Q: The target is ArgC from Acrasis kona, with this sequence: MLKLITVALLLLHSHLITADYIDLLLEKELLYNTQGESMENSISYRLTNESIYLTSYDISNVNPSINIVSASLYITSQDIEEMKREGATEEESLTAQDSTISILLSAPFERSMSLTKISSGLSFISQHVIRKGETIAVDITDSIIYLQRSNSQDISLGFRIVGTTMTSFASRDYDARSSYIQIKCLNV

The starting design is a 94-residue minibinder: STQLRISQLFRIARQIGYDDYGFDLRPYQELLREDGSEAVQKAIARFLRAVVNNPRITAEKKRKFLSSNKEIIEELRKSKNPEVRELIEKIERQ

This is the structural model for those sequences.
């Protein structure tokens, strides 16, 4: 009871904070494997070197007049307990703790697209190490500004494993642990 | 500051799952009446889904949460955005 009142008071105080942040929620996601099979509407997505994880975010409300200071993609890898709760085998759960992932800018994607078309629409942004259970922030400022100025409706981002490890991502449907974009800006 | 308030709902959703949480969305019902945009409707519906789908919240607390926010749920059920209506339908099916 008192903790609920405390959370409500924190929410009221956040309306008084002068820093302006826009959160873009994960709107669409798709996992492709190297055989061209695709998966959507899963409770989680397990990324290996044999798959590509695609995400999409609605940027249409970030109008050109907004002065963007920075933008970060926040990515959370599920920990071992989360993976087991969602049906991971013991073997899957015992893979290396650290994974190297490539973050890619993606052309808009649809489940009906071929793997070849999906792959041709990917451009490298950066590479990062993520530990199971960790949340990392990836700087995507240039990509966001580019798409804002191009009057784009969506930003799409792809994730690939570098090496032979595995990492797992929570679905957009099951809590706020899915990936999201946070934009720091002036005078929202 | 509609975008700021939407971002704050998402931040709340990231913190839901501790036993003593409960949320009153009446201030957001007022926002929805002042700004009936599809973006606001969708954000509130996704927040409701985040609570209902959160495995850290007991079934009893989920039912209490839905009951306490019955009016905003009924308002969103009438949304002209079919995505919002679908979200509300799924929430009610559990």
């Amino acid at each position: 009871m008192l903790k609920l009142i405390t959370v409500a008071l924190l929410l009221l105080h956040s309306h008084l904070i002068t820093a302006d942040y826009i959160d873009l929620l994960l709107e669409k996601e798709l996992l492709y494997n190297t055989q061209g099979e695709s998966m959507e509407n899963s409770i989680s997505y397990r990324l290996t070197n044999e798959s590509i994880y695609l995400t999409s975010y609605d940027i249409s409300n970030v109008n050109p007049s907004i002065n963007i200071v920075s933008a970060s993609l926040y990515i959370t890898s599920q920990d071992i307990e989360e993976m087991k709760r969602e049906g991971a085998t013991e073997e899957e759960s015992l893979t290396a703790q650290d994974s190297t992932i490539s973050i890619l800018l993606s052309a808009p994607f649809e489940r009906s697209m071929s793997l070849t078309k999906i792959s041709s629409g990917l451009s490298f942004i950066s590479q990062h190490v993520i530990r199971k259970g960790e949340t990392i922030a990836v700087d995507i400022t240039d990509s966001i500004i580019y798409l804002q100025r191009s009057n784009s409706q969506d930003i799409s981002l792809g994730f690939r494993i570098v090496g032979t490890t595995m990492t797992s991502f929570a679905s957009r449907d099951y809590d706020a642990r899915s990936s999201y974009i946070q934009i720091k800006c002036l005078n929202v | 500051s509609t975008q700021l308030r939407i971002s704050q709902l998402f931040r709340i959703a990231r913190q839901i799952g501790y036993d003593d949480y409960g949320f009153d969305l009446r201030p957001y019902q007022e926002l929805l009446r002042e700004d009936g945009s599809e973006a606001v409707q969708k954000a509130i519906a996704r927040f409701l889904r985040a609570v209902v789908n959160n495995p850290r919240i007991t079934a009893e607390k989920k039912r209490k949460f839905l009951s306490s926010n019955k009016e905003i749920i009924e308002e969103l059920r009438k949304s002209k955005n079919p995505e919002v209506r679908e979200l509300i339908e799924k929430i009610e099916r559990q």

A: All structures and binding effects here are computed predictions, with nothing measured experimentally.

Q: What does the first trial, Arg14→Lys in the binder's helix 1, do?

A: It is expected to give a weaker binder, so the starting sequence remains the working design. Arg14 forms a salt bridge with target Asp23 and rests against target Ala176 and Tyr180, whereas the lysine variant cannot be placed reliably. Lysine keeps the charge, which suggests that arginine's reach or broad guanidinium group also matters.

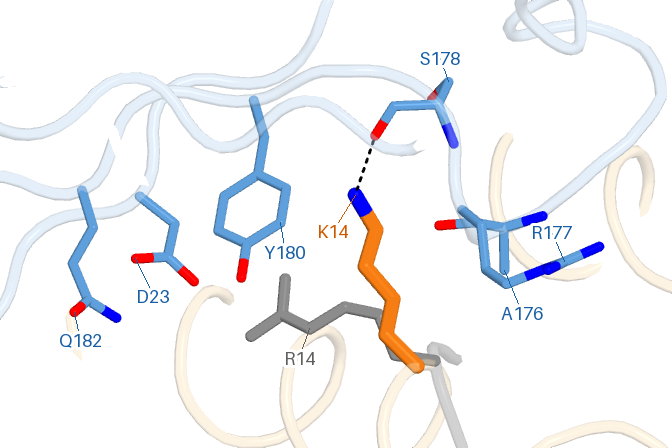
Arg14→Lys near target Asp23, Ala176 and Tyr180, with the old side chain gray, the new one orange and target residues blue. Only one of the repeated predictions is pictured each time, with dashes for its possible hydrogen bonds; the text follows the consensus of the predictions, so the two can differ.

Q: What about Arg49→His, in helix 3?

A: A weaker binder is expected. Arg49 pairs with target Asp173, despite lying near the target's positive Arg172. Histidine is shorter and mostly neutral, so it probably cannot keep that salt bridge, and no dependable binding mode emerges.

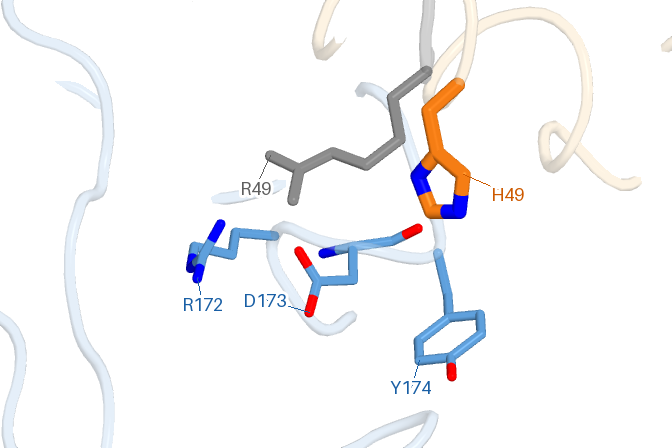
Arg49→His beside target Arg172, Asp173 and Tyr174.

Q: How does Arg33→Gln in helix 2 fare?

A: Predicted binding is about the same. Neither side chain has a lasting contact with the target, and the working design keeps Arg33.

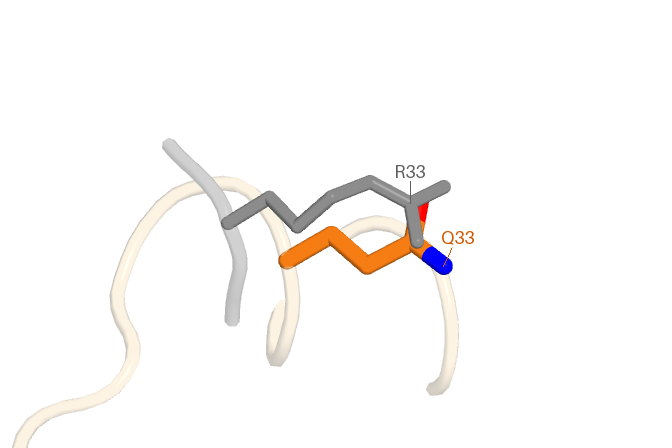
Arg33→Gln, with no target residue near enough to draw.

Q: And Arg5→Ser, in helix 1?

A: This variant is expected to be a weaker binder. Its position on the target becomes uncertain, although Arg5 has no consistent target partner. The contacts don't explain the result.

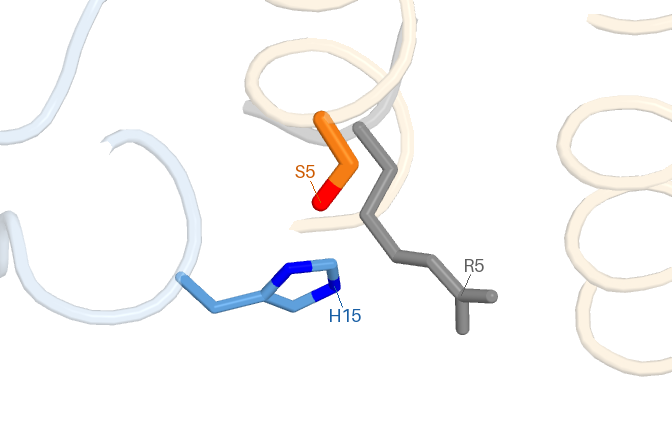
Arg5→Ser with target His15.

Q: What happens with Lys42→Tyr/Asn53→Lys, both in helix 3?

A: Together they are expected to make a weaker binder. Lys42 forms a salt bridge with target Glu27, while Asn53 hydrogen-bonds to the backbone of target Asp173 and leans on target Tyr174. The variant has no reliable bound arrangement. Losing the charge at 42 or the short amide at 53 could be responsible.

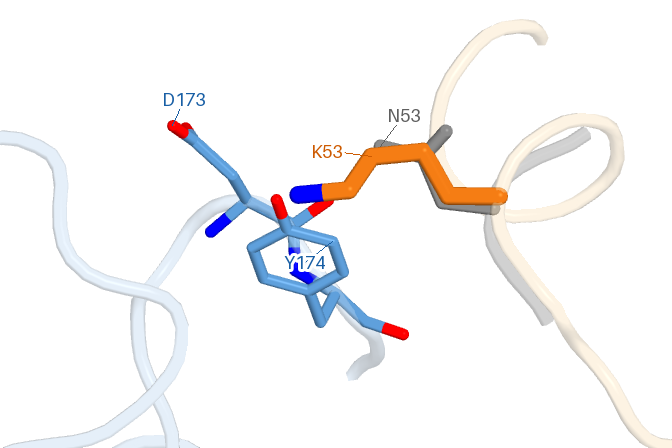
Asn53→Lys laid onto the earlier design's pose, beside target Asp173 and Tyr174.

Q: What comes of Ala13→Thr/Leu87→Ile, in helices 1 and 5?

A: The result is expected to be a stronger binder, and it becomes the working design. Thr13 only grazes target Ala176, as alanine does, and position 87 has no persistent target contact before or after. The binder does shift: its Ser7 now meets target Ile22, and its Arg56 is no longer close to the like-charged target Arg177. Added packing and less repulsion may explain the gain, but neither mutation can be credited alone.

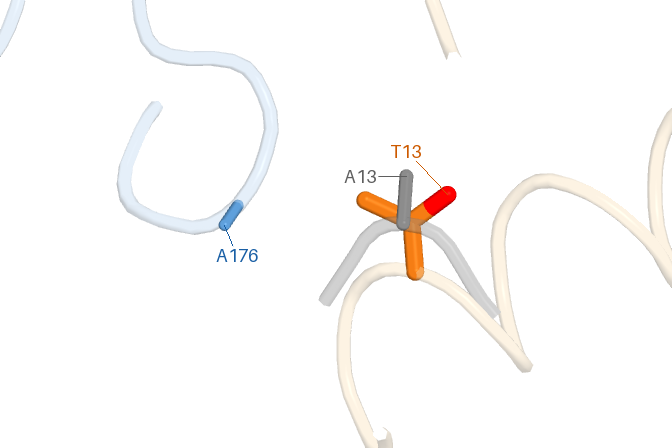
Ala13→Thr next to target Ala176.

Q: How about Arg14→Leu/Pro55→Phe?

A: That pair is expected to give a far weaker binder. In the working design, Arg14 lies against target Tyr180, and the loop residue Pro55 against target Arg85 and Tyr174. The variant finds no convincing placement. It removes a charge and swaps a rigid loop residue for a bulky one, and either could hurt.

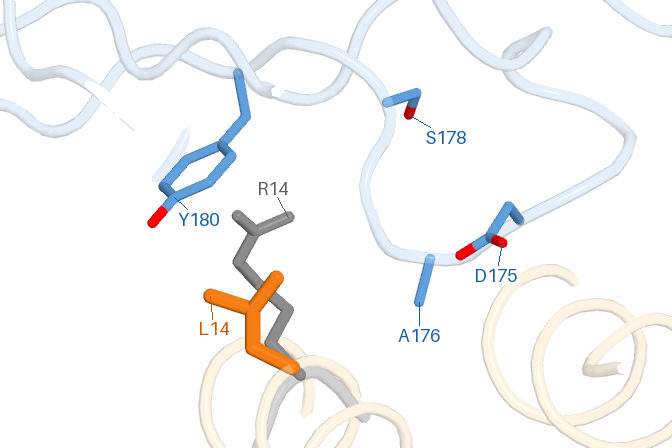
Arg14→Leu among target Asp175, Ala176, Ser178 and Tyr180.

Q: What is the effect of Leu4→Phe/Arg14→Ile, both in helix 1?

A: A much weaker binder is expected. Leu4 touches target Asp20 and Arg14 touches target Tyr180, but the mutated complex is too uncertain to assign contacts. Phenylalanine may crowd its site, or the short, branched isoleucine may substitute poorly for arginine.

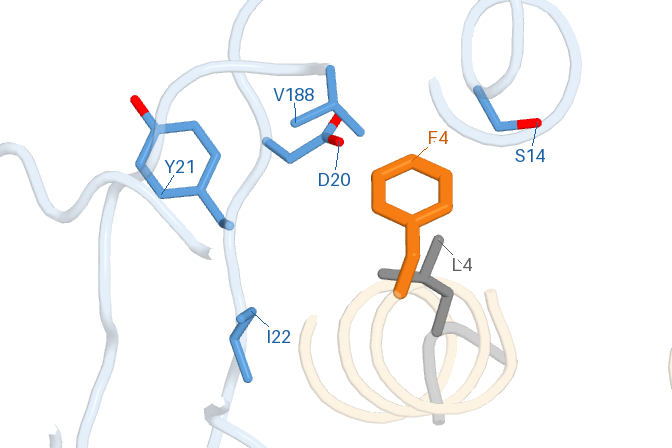
Leu4→Phe near target Asp20, Tyr21, Ile22 and Val188.

Q: And Gln3→Leu, near the start of helix 1?

A: It is expected to be a stronger binder, so Leu3 joins the working design. Leucine keeps glutamine's contact with target Ile22 and adds target Asn61, while binder Thr13 settles against target Asp175. A nonpolar side chain plausibly suits the hydrophobic Ile22 better than an amide does.

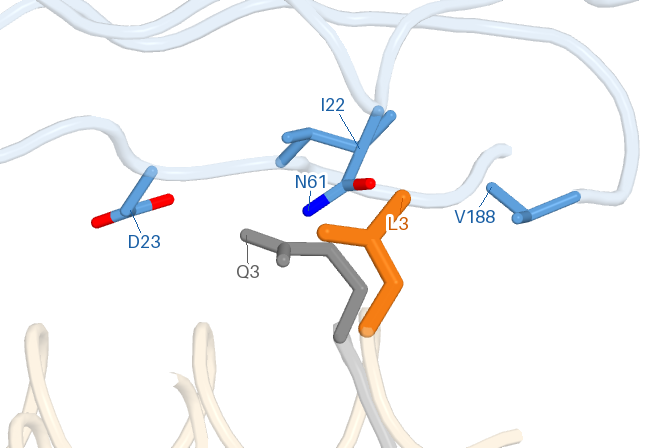
Gln3→Leu with target Ile22, Asp23, Asn61 and Val188.

Q: What does Lys42→Met/Asn53→Ser do?

A: The variant is expected to be a far weaker binder, and it has no trustworthy bound position. Methionine cannot reproduce Lys42's salt bridge to target Glu27, and serine may be too short for Asn53's hydrogen bond to the backbone of target Asp173. The two positions again change together, so their shares are unknown.

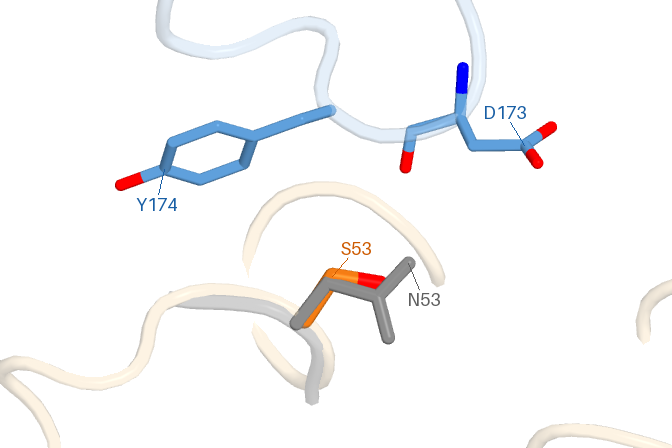
Asn53→Ser superimposed on the earlier design's pose, near target Asp173 and Tyr174.

Q: How does Arg14→Asn/Arg49→Gln turn out?

A: The expectation is a much weaker binder. In the working design, Arg14 forms a salt bridge with target Asp23. Arg49 bridges to target Asp173 and Asp175 and hydrogen-bonds to the backbone of target Arg172. Shorter, neutral amides cannot make those salt bridges, which may be why no clear docking emerges.

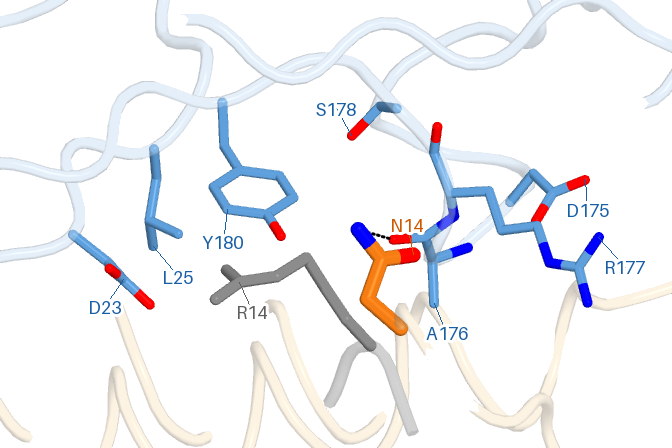
Arg14→Asn near target Asp23, Leu25, Asp175 and Tyr180.

Q: What about Arg14→Phe by itself?

A: This too is expected to be a far weaker binder, with its placement unresolved. An aromatic ring might in principle pack against target Tyr180, as Arg14 does, but it offers target Asp23 neither charge nor hydrogen bonds. Bulk alone seems insufficient here.

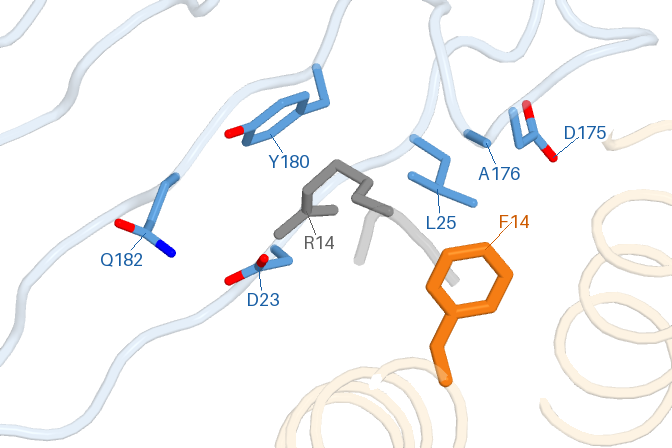
Arg14→Phe overlaid on the earlier design's pose, with target Asp23, Leu25 and Tyr180.

Q: What follows from Leu4→Glu/Tyr18→Phe, in helix 1 and a loop?

A: They are expected to produce a much weaker binder. Leu4 sits against target Asp20 and Val188, whereas Glu4 loses Val188 and puts a negative charge beside Asp20. Binder Thr13 also loses target Asp175, and binder Asn53 replaces Pro55 against target Tyr174. Position 18 has no regular target contact either way, so repulsion and lost packing at position 4 are the likelier cause, though this trial doesn't isolate them.

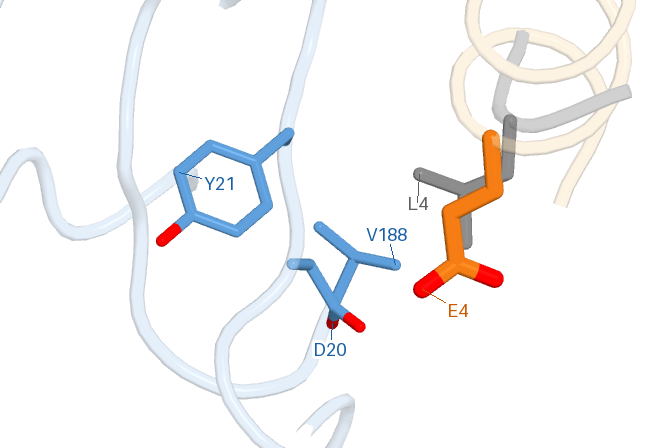
Leu4→Glu beside target Asp20, Tyr21 and Val188.

Q: And Glu83→Asp, in helix 5?

A: It is expected to bind about equally well, and Glu83 stays. Glutamate forms a salt bridge with target Arg172 but also lies near the negative target Glu27. The shorter aspartate gives up both, so the effects may cancel. Elsewhere, binder Thr13 loses its contact with target Asp175, while binder Arg46 is relieved of its closeness to target Arg172.

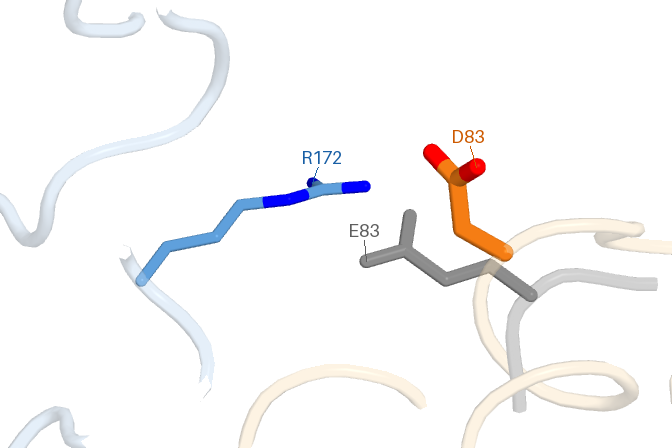
Glu83→Asp with target Arg172.

Q: What does Arg49→Ala do?

A: A far weaker binder is expected. Alanine loses the salt bridges to target Asp173 and Asp175 and the hydrogen bond to the backbone of target Arg172. Binder Thr13 and Arg46 also lose contact with Asp175, suggesting that Arg49 helps hold this acidic target loop against its other partners.

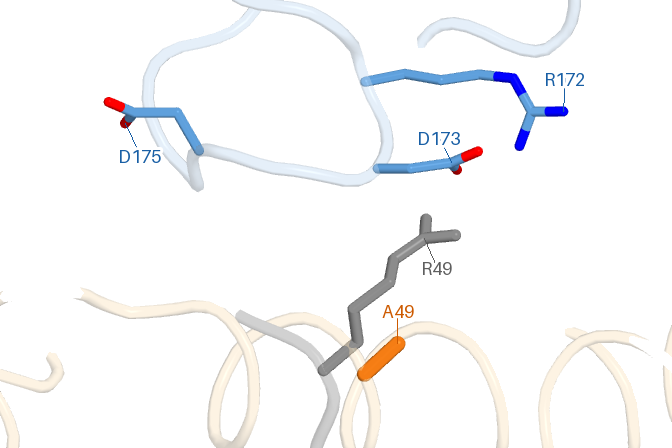
Arg49→Ala facing target Arg172, Asp173 and Asp175.

Q: How does Phe10→Asn in helix 1 fare?

A: The variant is expected to be a stronger binder and becomes the working design. Phe10 rests on target Asp23 and Leu25. Asn10 still touches Leu25 and now hydrogen-bonds to the backbone of Asp23. Binder Arg14 gains packing with Leu25 and a hydrogen bond to target Tyr180, and binder Asn53 takes over from Pro55 against target Tyr174. The small amide seems to satisfy a backbone polar group while leaving Arg14 room to fit more closely.

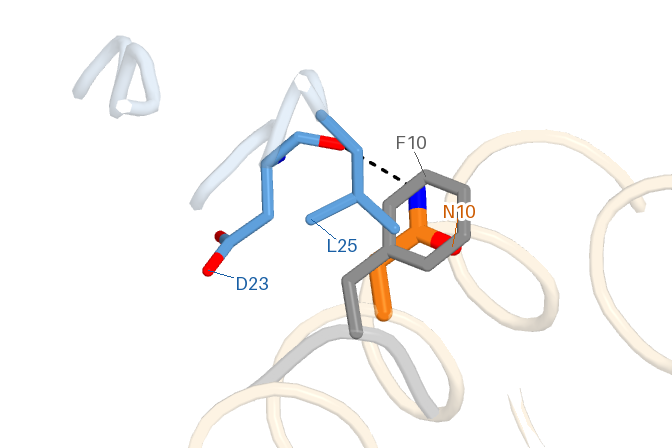
Phe10→Asn beside target Asp23 and Leu25.

Q: What about Arg14→Pro?

A: It is expected to make a much weaker binder. Proline still touches target Leu25 and Tyr180, and its backbone hydrogen-bonds to that of target Arg177. However, the salt bridge to target Asp23 and the hydrogen bond to Tyr180 disappear, and proline may also distort helix 1.

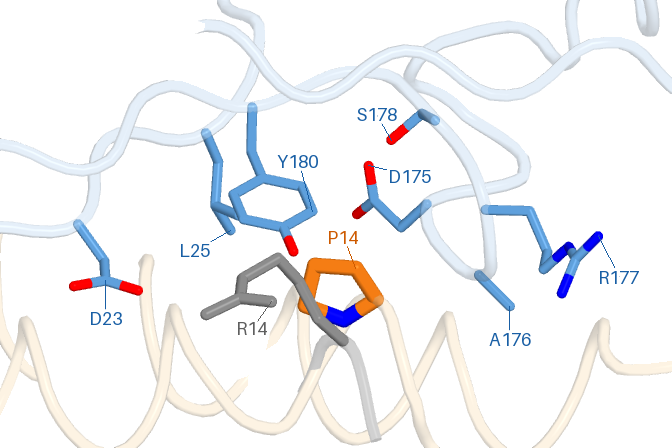
Arg14→Pro among target Asp23, Leu25, Arg177 and Tyr180.

Q: Which design is best overall?

A: The one carrying Gln3→Leu/Phe10→Asn/Ala13→Thr/Leu87→Ile. It is expected to be a far stronger binder than the start, and its interface is predicted with confidence. Its sequence is: STLLRISQLNRITRQIGYDDYGFDLRPYQELLREDGSEAVQKAIARFLRAVVNNPRITAEKKRKFLSSNKEIIEELRKSKNPEVREIIEKIERQ

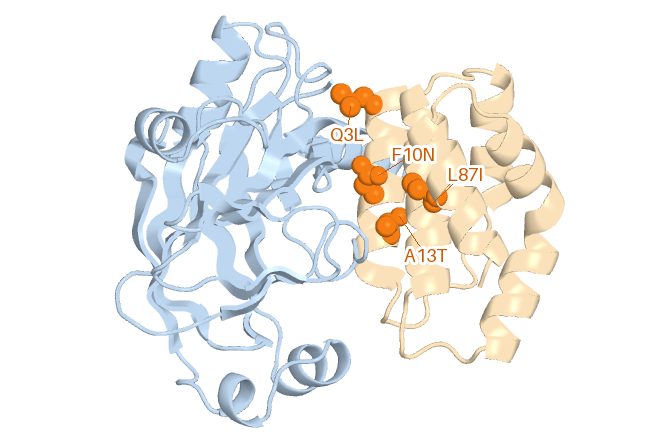
The whole final complex, with the target pale blue, the binder pale orange and the side chains that differ from the start as orange spheres.

Q: What does this target want from a binder?

A: The predictions favor positive side chains on helices 1 and 3 that reach the target's acidic residues. The clearest cases are binder Arg14, at target Asp23 and Tyr180, and binder Arg49, at target Asp173 and Asp175. Binder Lys42, at target Glu27, also looks worth keeping, though it changes only alongside Asn53. Binder Arg11 and Arg46 add salt bridges that no trial tests directly.

They also favor short amides at binder positions 10 and 53, which hydrogen-bond to the target backbone at Asp23 and Asp173, and leucines at 3 and 4, against target Ile22 and Val188. Single mutations support Asn10 and Leu3, while the case for Asn53, Leu4, Thr13 and Ile87 rests on pairs.

The predictions argue against replacing Arg14, even with lysine, against shortening or neutralizing Arg49, and probably against placing an acid beside target Asp20. Binder Arg5 adds a caution: a residue with no stable target contact is not always free to change.